# A nanobody against an Actinomycetes head-to-tail stopper

The target is the head-to-tail stopper from Actinomycetes: MTEPLPGWCTPHSVTVEMHEGAGAYGDTYSAPVALACWRKETRQLVRDKNGDEVVSEAQLRLRPDEEGRDVEALFVPDSRVTLDSGRITYVIGAGRRDGLGFWDHVEVTLQ

The starting nanobody binder, numbered sequentially, is: QVQLVESGGGSVQAGGSLRLSCAASGVTGSILILGWFRQAPGKQREFVAAIIIEFDKTYYADSVKGRFTITRDNAKNTMYLQMDSLKPEDTAVYYCNAEIEYPGQPSEGYWGQGTQVTVSS

Predicted starting complex, target first:
Amino acid sequence: MTEPLPGWCTPHSVTVEMHEGAGAYGDTYSAPVALACWRKETRQLVRDKNGDEVVSEAQLRLRPDEEGRDVEALFVPDSRVTLDSGRITYVIGAGRRDGLGFWDHVEVTLQ
Amino acid sequence: QVQLVESGGGSVQAGGSLRLSCAASGVTGSILILGWFRQAPGKQREFVAAIIIEFDKTYYADSVKGRFTITRDNAKNTMYLQMDSLKPEDTAVYYCNAEIEYPGQPSEGYWGQGTQVTVSS
């Protein structure tokens, strides 16, 4: 039995704009969504959507559901994320973590 | 291999106290969250108390706030749950839990085997 990551574990915030595709005038993004999160700025070696090893400079942990919204679905690769510091970065990957610990959450790796 | 071992459970009369310990060994990652959970017969496992290591903050379920205190001893890699003013509804198996982060990998959760606490009226 597990429960979603509690609000006291998410003291930070981010804004995500889901990547919708590339057009004639560059990439397009969804309307911004503000989310509470646990932000960690560490260097990690991860694999991107193409299987290439890349360095992630920041990682997020978020509740898996927010206002009925599937949070993981907002963090498709190349989605644009604005950190609470103002720094703009991009999603490398995301995944749901449940069934292993008690706290269900979404983990996101950012550039 | 990460192992979490609880001790200190037992039987006590209502109003009494117990202190649970959770010893961690084999930890090679960074502990993010240390916690205590409990499960009474026929009920779902429920949150009791946690320490968020990065924030150095503790959190308690409303049902235990003011009666239970979670602490840790970094030198001994051990977490404690001091349980005071115990009530029959505190009767449960108590589990320690750790969420541990590893470089380049998702975090993982680990559970102890549980220790029985029985509070008689």

Every structure and binding effect described here is a computational prediction, not a measurement.

## The CDR loops and the target's aromatic surface

With E to D at position 101 and G to L at position 109, both in CDR3, the binder is predicted to hold the target just as firmly. The shorter acid trades a salt bridge with target R61 for one with K40, and leucine packs against target L100 and G101, which glycine only grazed. Binder E54 loses its hydrogen bond to target W38, so gains and losses may cancel. The starting design remains the template.

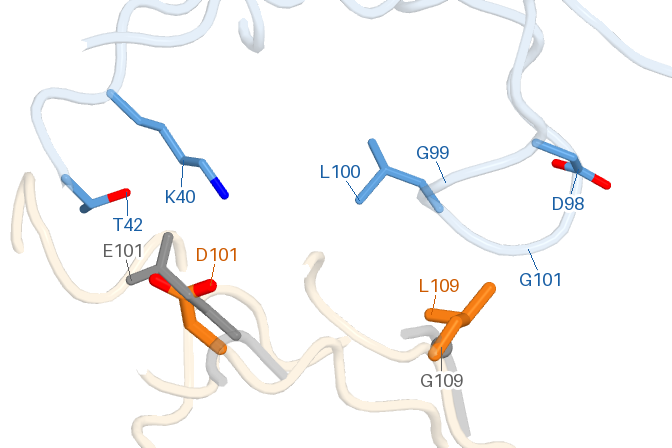
E to D at 101 and G to L at 109 near target K40, L100 and G101, with the old binder laid onto the new pose (old side chains gray, new orange, target blue). Only one of the repeated predictions is pictured each time, with dashes for its possible hydrogen bonds; the text counts only contacts that most of the models share.

As far as predicted binding goes, L to Y at position 32 with S to R at position 107 is detrimental. In the template, CDR1's L32 rests on target W38 and CDR3's S107 hydrogen-bonds to target E107. Both replacements are bulkier, but the variant has no reliable pose to show which causes trouble.

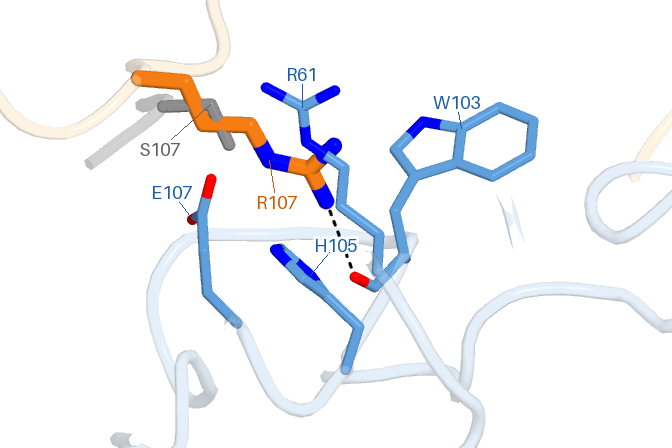
S to R at 107, with target R61, H105 and E107.

Two changes are made to the binder: I to Y at position 33 and P to I at position 106. The predicted outcome for binding is a decline. CDR1's I33 had packed against target W38 and W103, and CDR3's P106 against R97. The variant cannot be placed confidently, leaving the cause open.

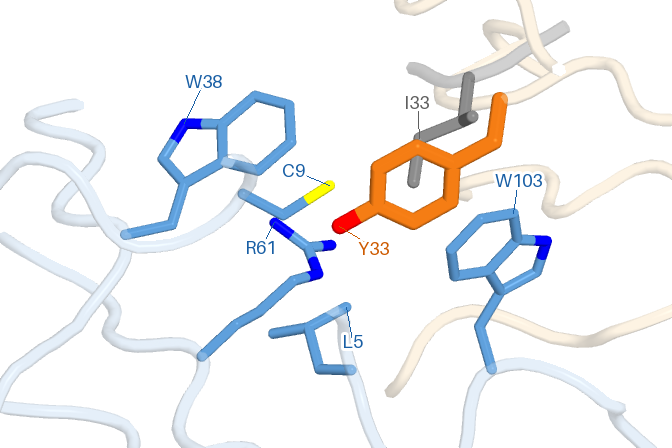
I to Y at 33, with target W38 and W103.

With G to Y at position 104, the modelled grip on the target is about the same. This CDR3 glycine only brushed target Q44 and L45, whereas tyrosine packs on R43, L45 and V55 and forms backbone hydrogen bonds with R43 and L45. The extra contacts bring no evident benefit, and the template stays.

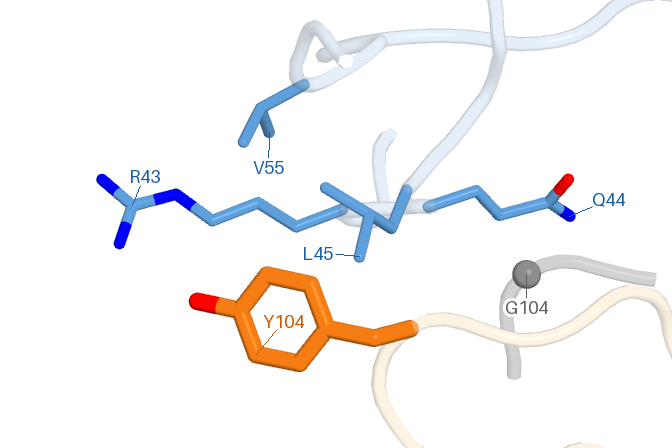
G to Y at 104, with target R43, L45 and V55.

For predicted binding, Y to D at position 59 is detrimental. This CDR2 tyrosine lies against target W8, and no dependable pose emerges without it. A small, charged side chain is probably a poor substitute for a ring against tryptophan.

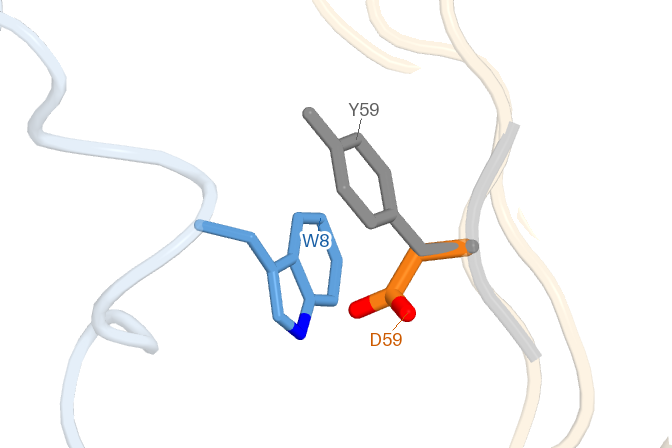
Y to D at 59 near target W8, with the variant laid onto the earlier design's pose.

The next change is Q to R at position 105, in CDR3. The predicted outcome is an improvement. Glutamine had no steady contact, and arginine only skims target E107, while binder L32 gains packing against target R61. A positive charge near a glutamate may help, but these contacts explain little. This variant becomes the template.

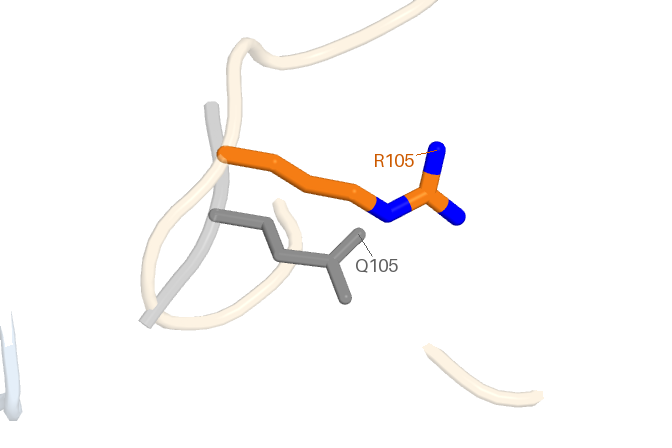
Q to R at 105, with no target residue close enough to draw.

With F to Y at position 55 and P to Y at position 103, the binder is expected to hold the target less firmly. CDR2's F55 had packed on target P11, H12 and W38, while CDR3's P103 had no stable partner. The pose becomes uncertain, and either tyrosine could be responsible.

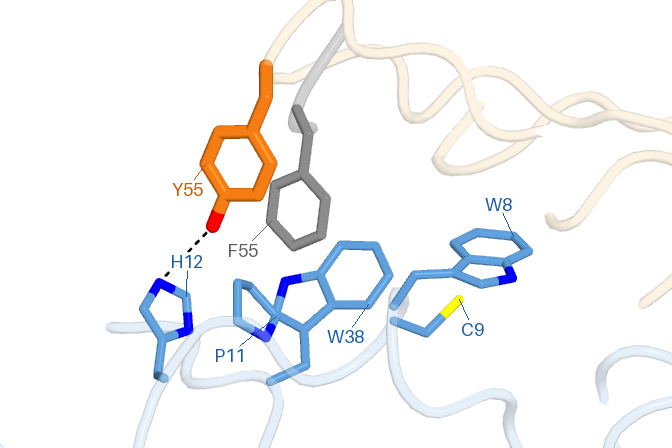
F to Y at 55, with target P11, H12 and W38.

In terms of computed binding, Y to L at position 59 is strongly detrimental. The model finds no convincing placement. Leucine is hydrophobic yet fares even worse than aspartate, which suggests that target W8 wants a flat aromatic partner and not merely a greasy one.

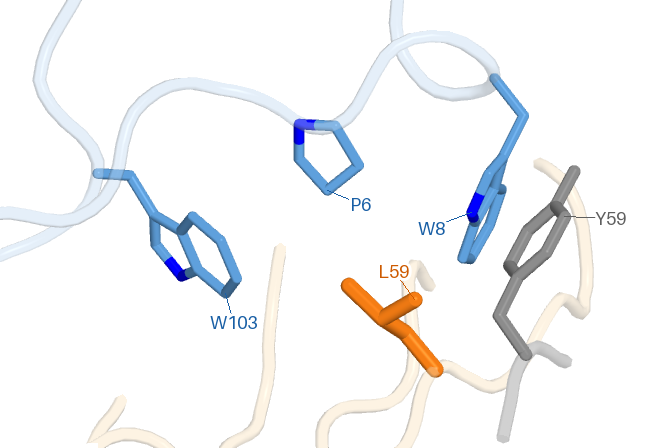
Y to L at 59, with target P6, W8 and W103.

## Around the target's W38, R61 and E107

One change is made in CDR2: E to Q at position 54. Predicted binding improves. Glutamine keeps the glutamate's hydrogen bond and packing with target W38 and adds a hydrogen bond to the R39 backbone, plausibly because an amide can donate as well as accept. Elsewhere, target R61 swaps binder partners, from L32 and E101 to E99 and S107. The variant is the new template.

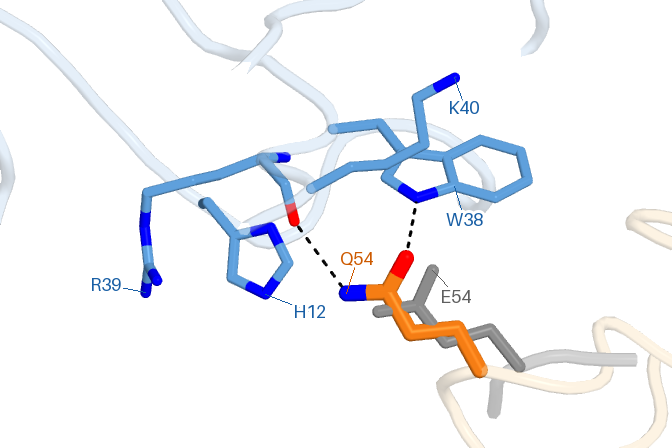
E to Q at 54, with target W38, R39 and K40.

With I to V at position 52 and P to R at position 106, the binder is predicted to hold the target more firmly. In CDR2, the smaller valine keeps target W8 and W38 but lets go of C9. Arginine replaces proline's packing on target R97 with a hydrogen bond to the R96 backbone. Binder L32 also returns to target W38, and binder E101 to R61. Neither change can be credited alone, and both enter the template.

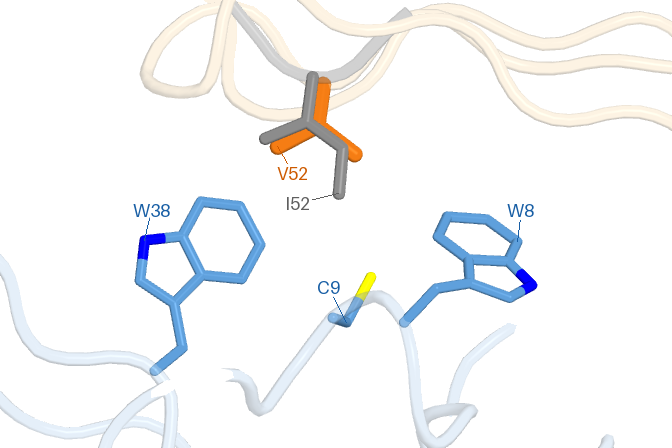
I to V at 52, with target W8, C9 and W38.

As far as modelled binding goes, R to K at position 106 is neutral. Lysine preserves the hydrogen bond to the target's R96 backbone and also packs on R97. Either long, positive side chain seems to serve, and the template keeps arginine.

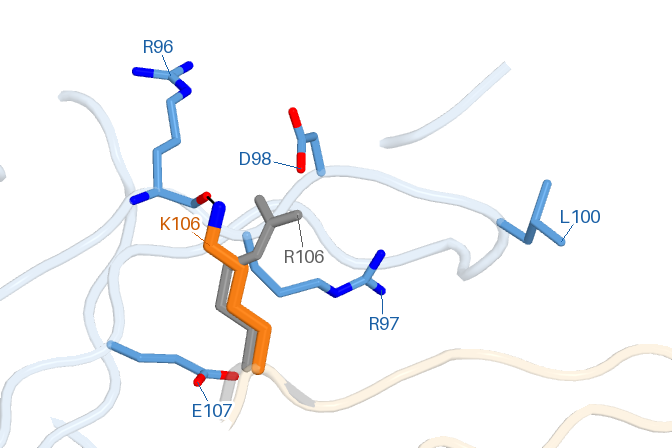
R to K at 106, with target R96 and R97.

The binder next receives S to D at position 107. The predicted outcome is a steep decline. Serine hydrogen-bonded to target H105 and E107. Aspartate forms salt bridges with target K40 and R61 instead, but sits close to the negative E107, and binder E101 loses its bridge to R61. Repulsion and lost hydrogen bonds probably outweigh the new ion pairs.

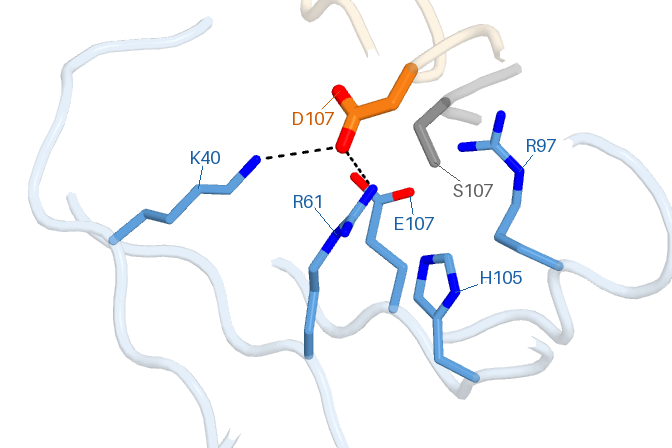
S to D at 107, with target K40, R61, H105 and E107.

With I to S at position 33 and E to S at position 108, the predicted hold is much weaker, and the pose is unresolved. I33 had packed on target W38, whereas CDR3's E108 had no lasting contact. Lost hydrophobic packing is a plausible cause, though this pair cannot isolate it.

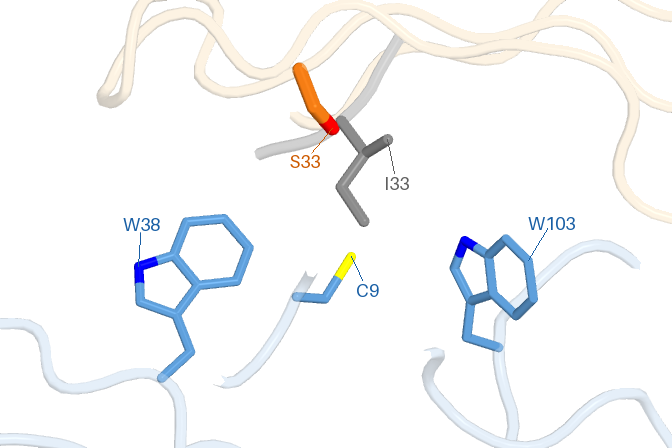
I to S at 33, with target W38 and W103.

## The target's tryptophans and its L100 to F102 loop

For computed binding, Y to H at position 59 with G to L at position 109 is detrimental. Histidine still packs on target W8 and adds a hydrogen bond to it, while leucine settles on target G101 and F102. However, binder Q54 loses its packing on target W38, and binder E101 its bridge to R61. Leucine at 109 appeared earlier in a neutral pair, which casts suspicion on the smaller ring at 59 without proving it responsible.

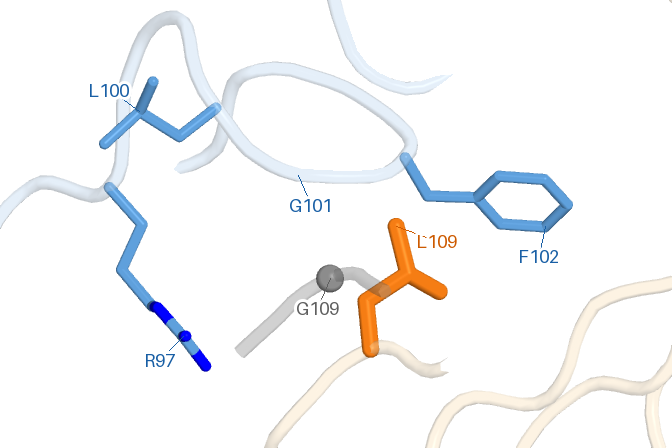
G to L at 109, with target L100, G101 and F102.

Another pair of changes is made: L to H at position 32 and Y to R at position 59. Predicted binding declines sharply. The template's L32 packs on target W38 and R61, and its Y59 on W8. Both contacts are handed to more polar side chains, a possible reason why no trustworthy pose results.

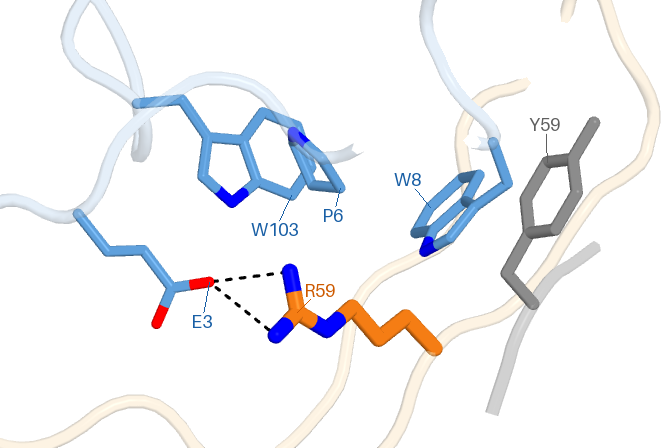
Y to R at 59, with target E3, P6 and W8.

With S to Q at position 107 and G to W at position 109, the binder is expected to hold on less firmly. Glutamine hydrogen-bonds to target R97, abandoning serine's bonds to H105 and E107. Tryptophan spreads over target D98, G99 and L100, and binder R105 gains a salt bridge with target E107. These additions apparently fail to make up for what is lost.

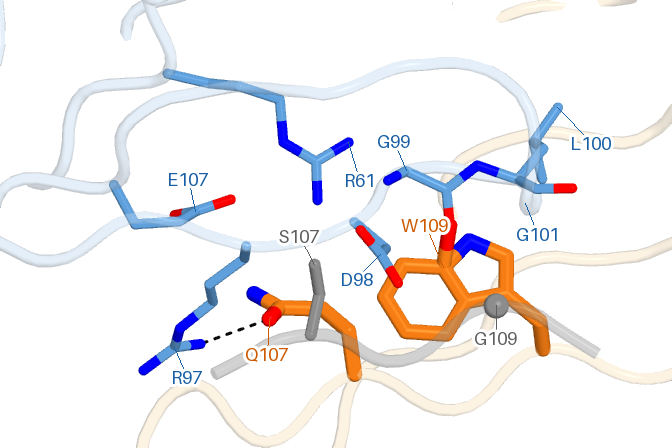
S to Q at 107 and G to W at 109, with target R97, D98, G99, L100 and E107.

As far as predicted binding goes, F to S at position 55 is highly detrimental. The template's phenylalanine covers target C9, P11, H12 and W38. Serine is probably too small and polar to fill that space, and the model cannot settle on a pose.

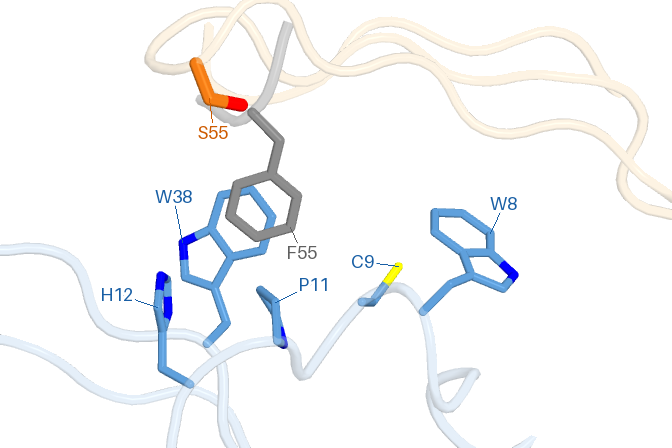
F to S at 55, with target C9, P11, H12 and W38.

A single change is made in CDR1: I to K at position 33. The computed outcome for binding is a large decline. Where isoleucine packed on target W38, lysine lies against F102 and W103, with its charge near the positive R61. The pose shifts, pulling binder L32 off target W38 and binder F37 off W103. Charge repulsion likely compounds the disrupted packing.

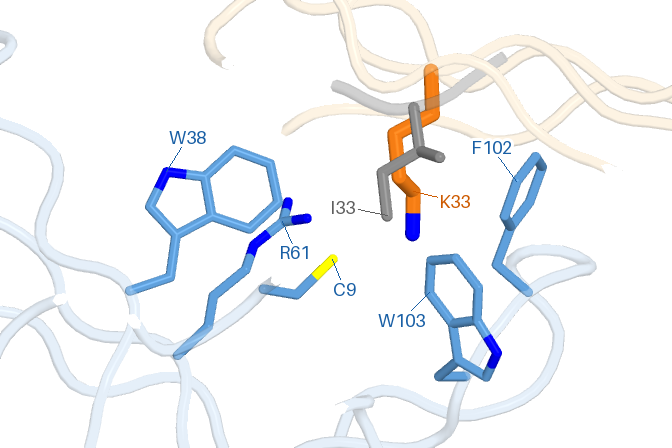
I to K at 33, with target W38, R61, F102 and W103.

With L to W at position 32, the binder's predicted hold loosens. Tryptophan keeps leucine's contacts with target W38 and R61 and reaches L5 and H105 too, but binder A50 loses contact with target W8. The larger side chain may unsettle the neighboring fit, and the template is unchanged.

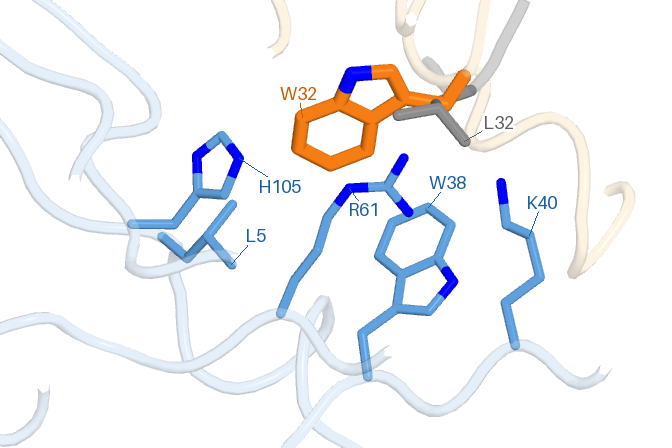
L to W at 32, with target L5, W38, R61 and H105.

## What this target wants

The best design carries four changes: I to V at 52, E to Q at 54, Q to R at 105 and P to R at 106. It is predicted to bind far better than the start, with moderate confidence in the modelled interface.

Its sequence is: QVQLVESGGGSVQAGGSLRLSCAASGVTGSILILGWFRQAPGKQREFVAAIVIQFDKTYYADSVKGRFTITRDNAKNTMYLQMDSLKPEDTAVYYCNAEIEYPGRRSEGYWGQGTQVTVSS

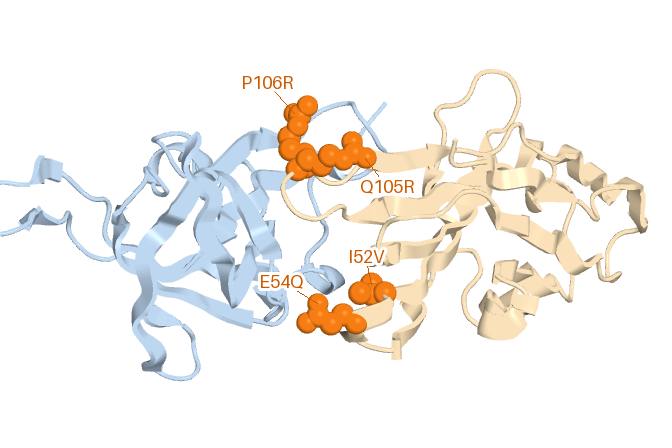
The whole final complex, with the target pale blue, the binder pale orange and side chains that differ from the start as orange spheres.

The predictions favor a hydrophobic face against the target's aromatic residues. On the binder, that means aliphatic L32, I33 and V52 against target W38, a phenylalanine at 55 covering target C9, P11, H12 and W38, and a tyrosine at 59 against target W8. Binder framework residues F37, F47 and W111, never varied here, cover target F102 and W103.

At the polar contacts, the predictions favor an amide at binder position 54, arginine at 105, arginine or lysine at 106, and a small, neutral serine at 107 for target H105 and E107. Binder E99 and E101 supply negative partners for target R97, K40 and R61.

They disfavor like charges placed together, as with binder K33 near target R61 or binder D107 near target E107, along with giving up the rings at 55 and 59 or enlarging 32. Bulk at 104 or 109 adds contacts, but no variant carrying it improves predicted binding.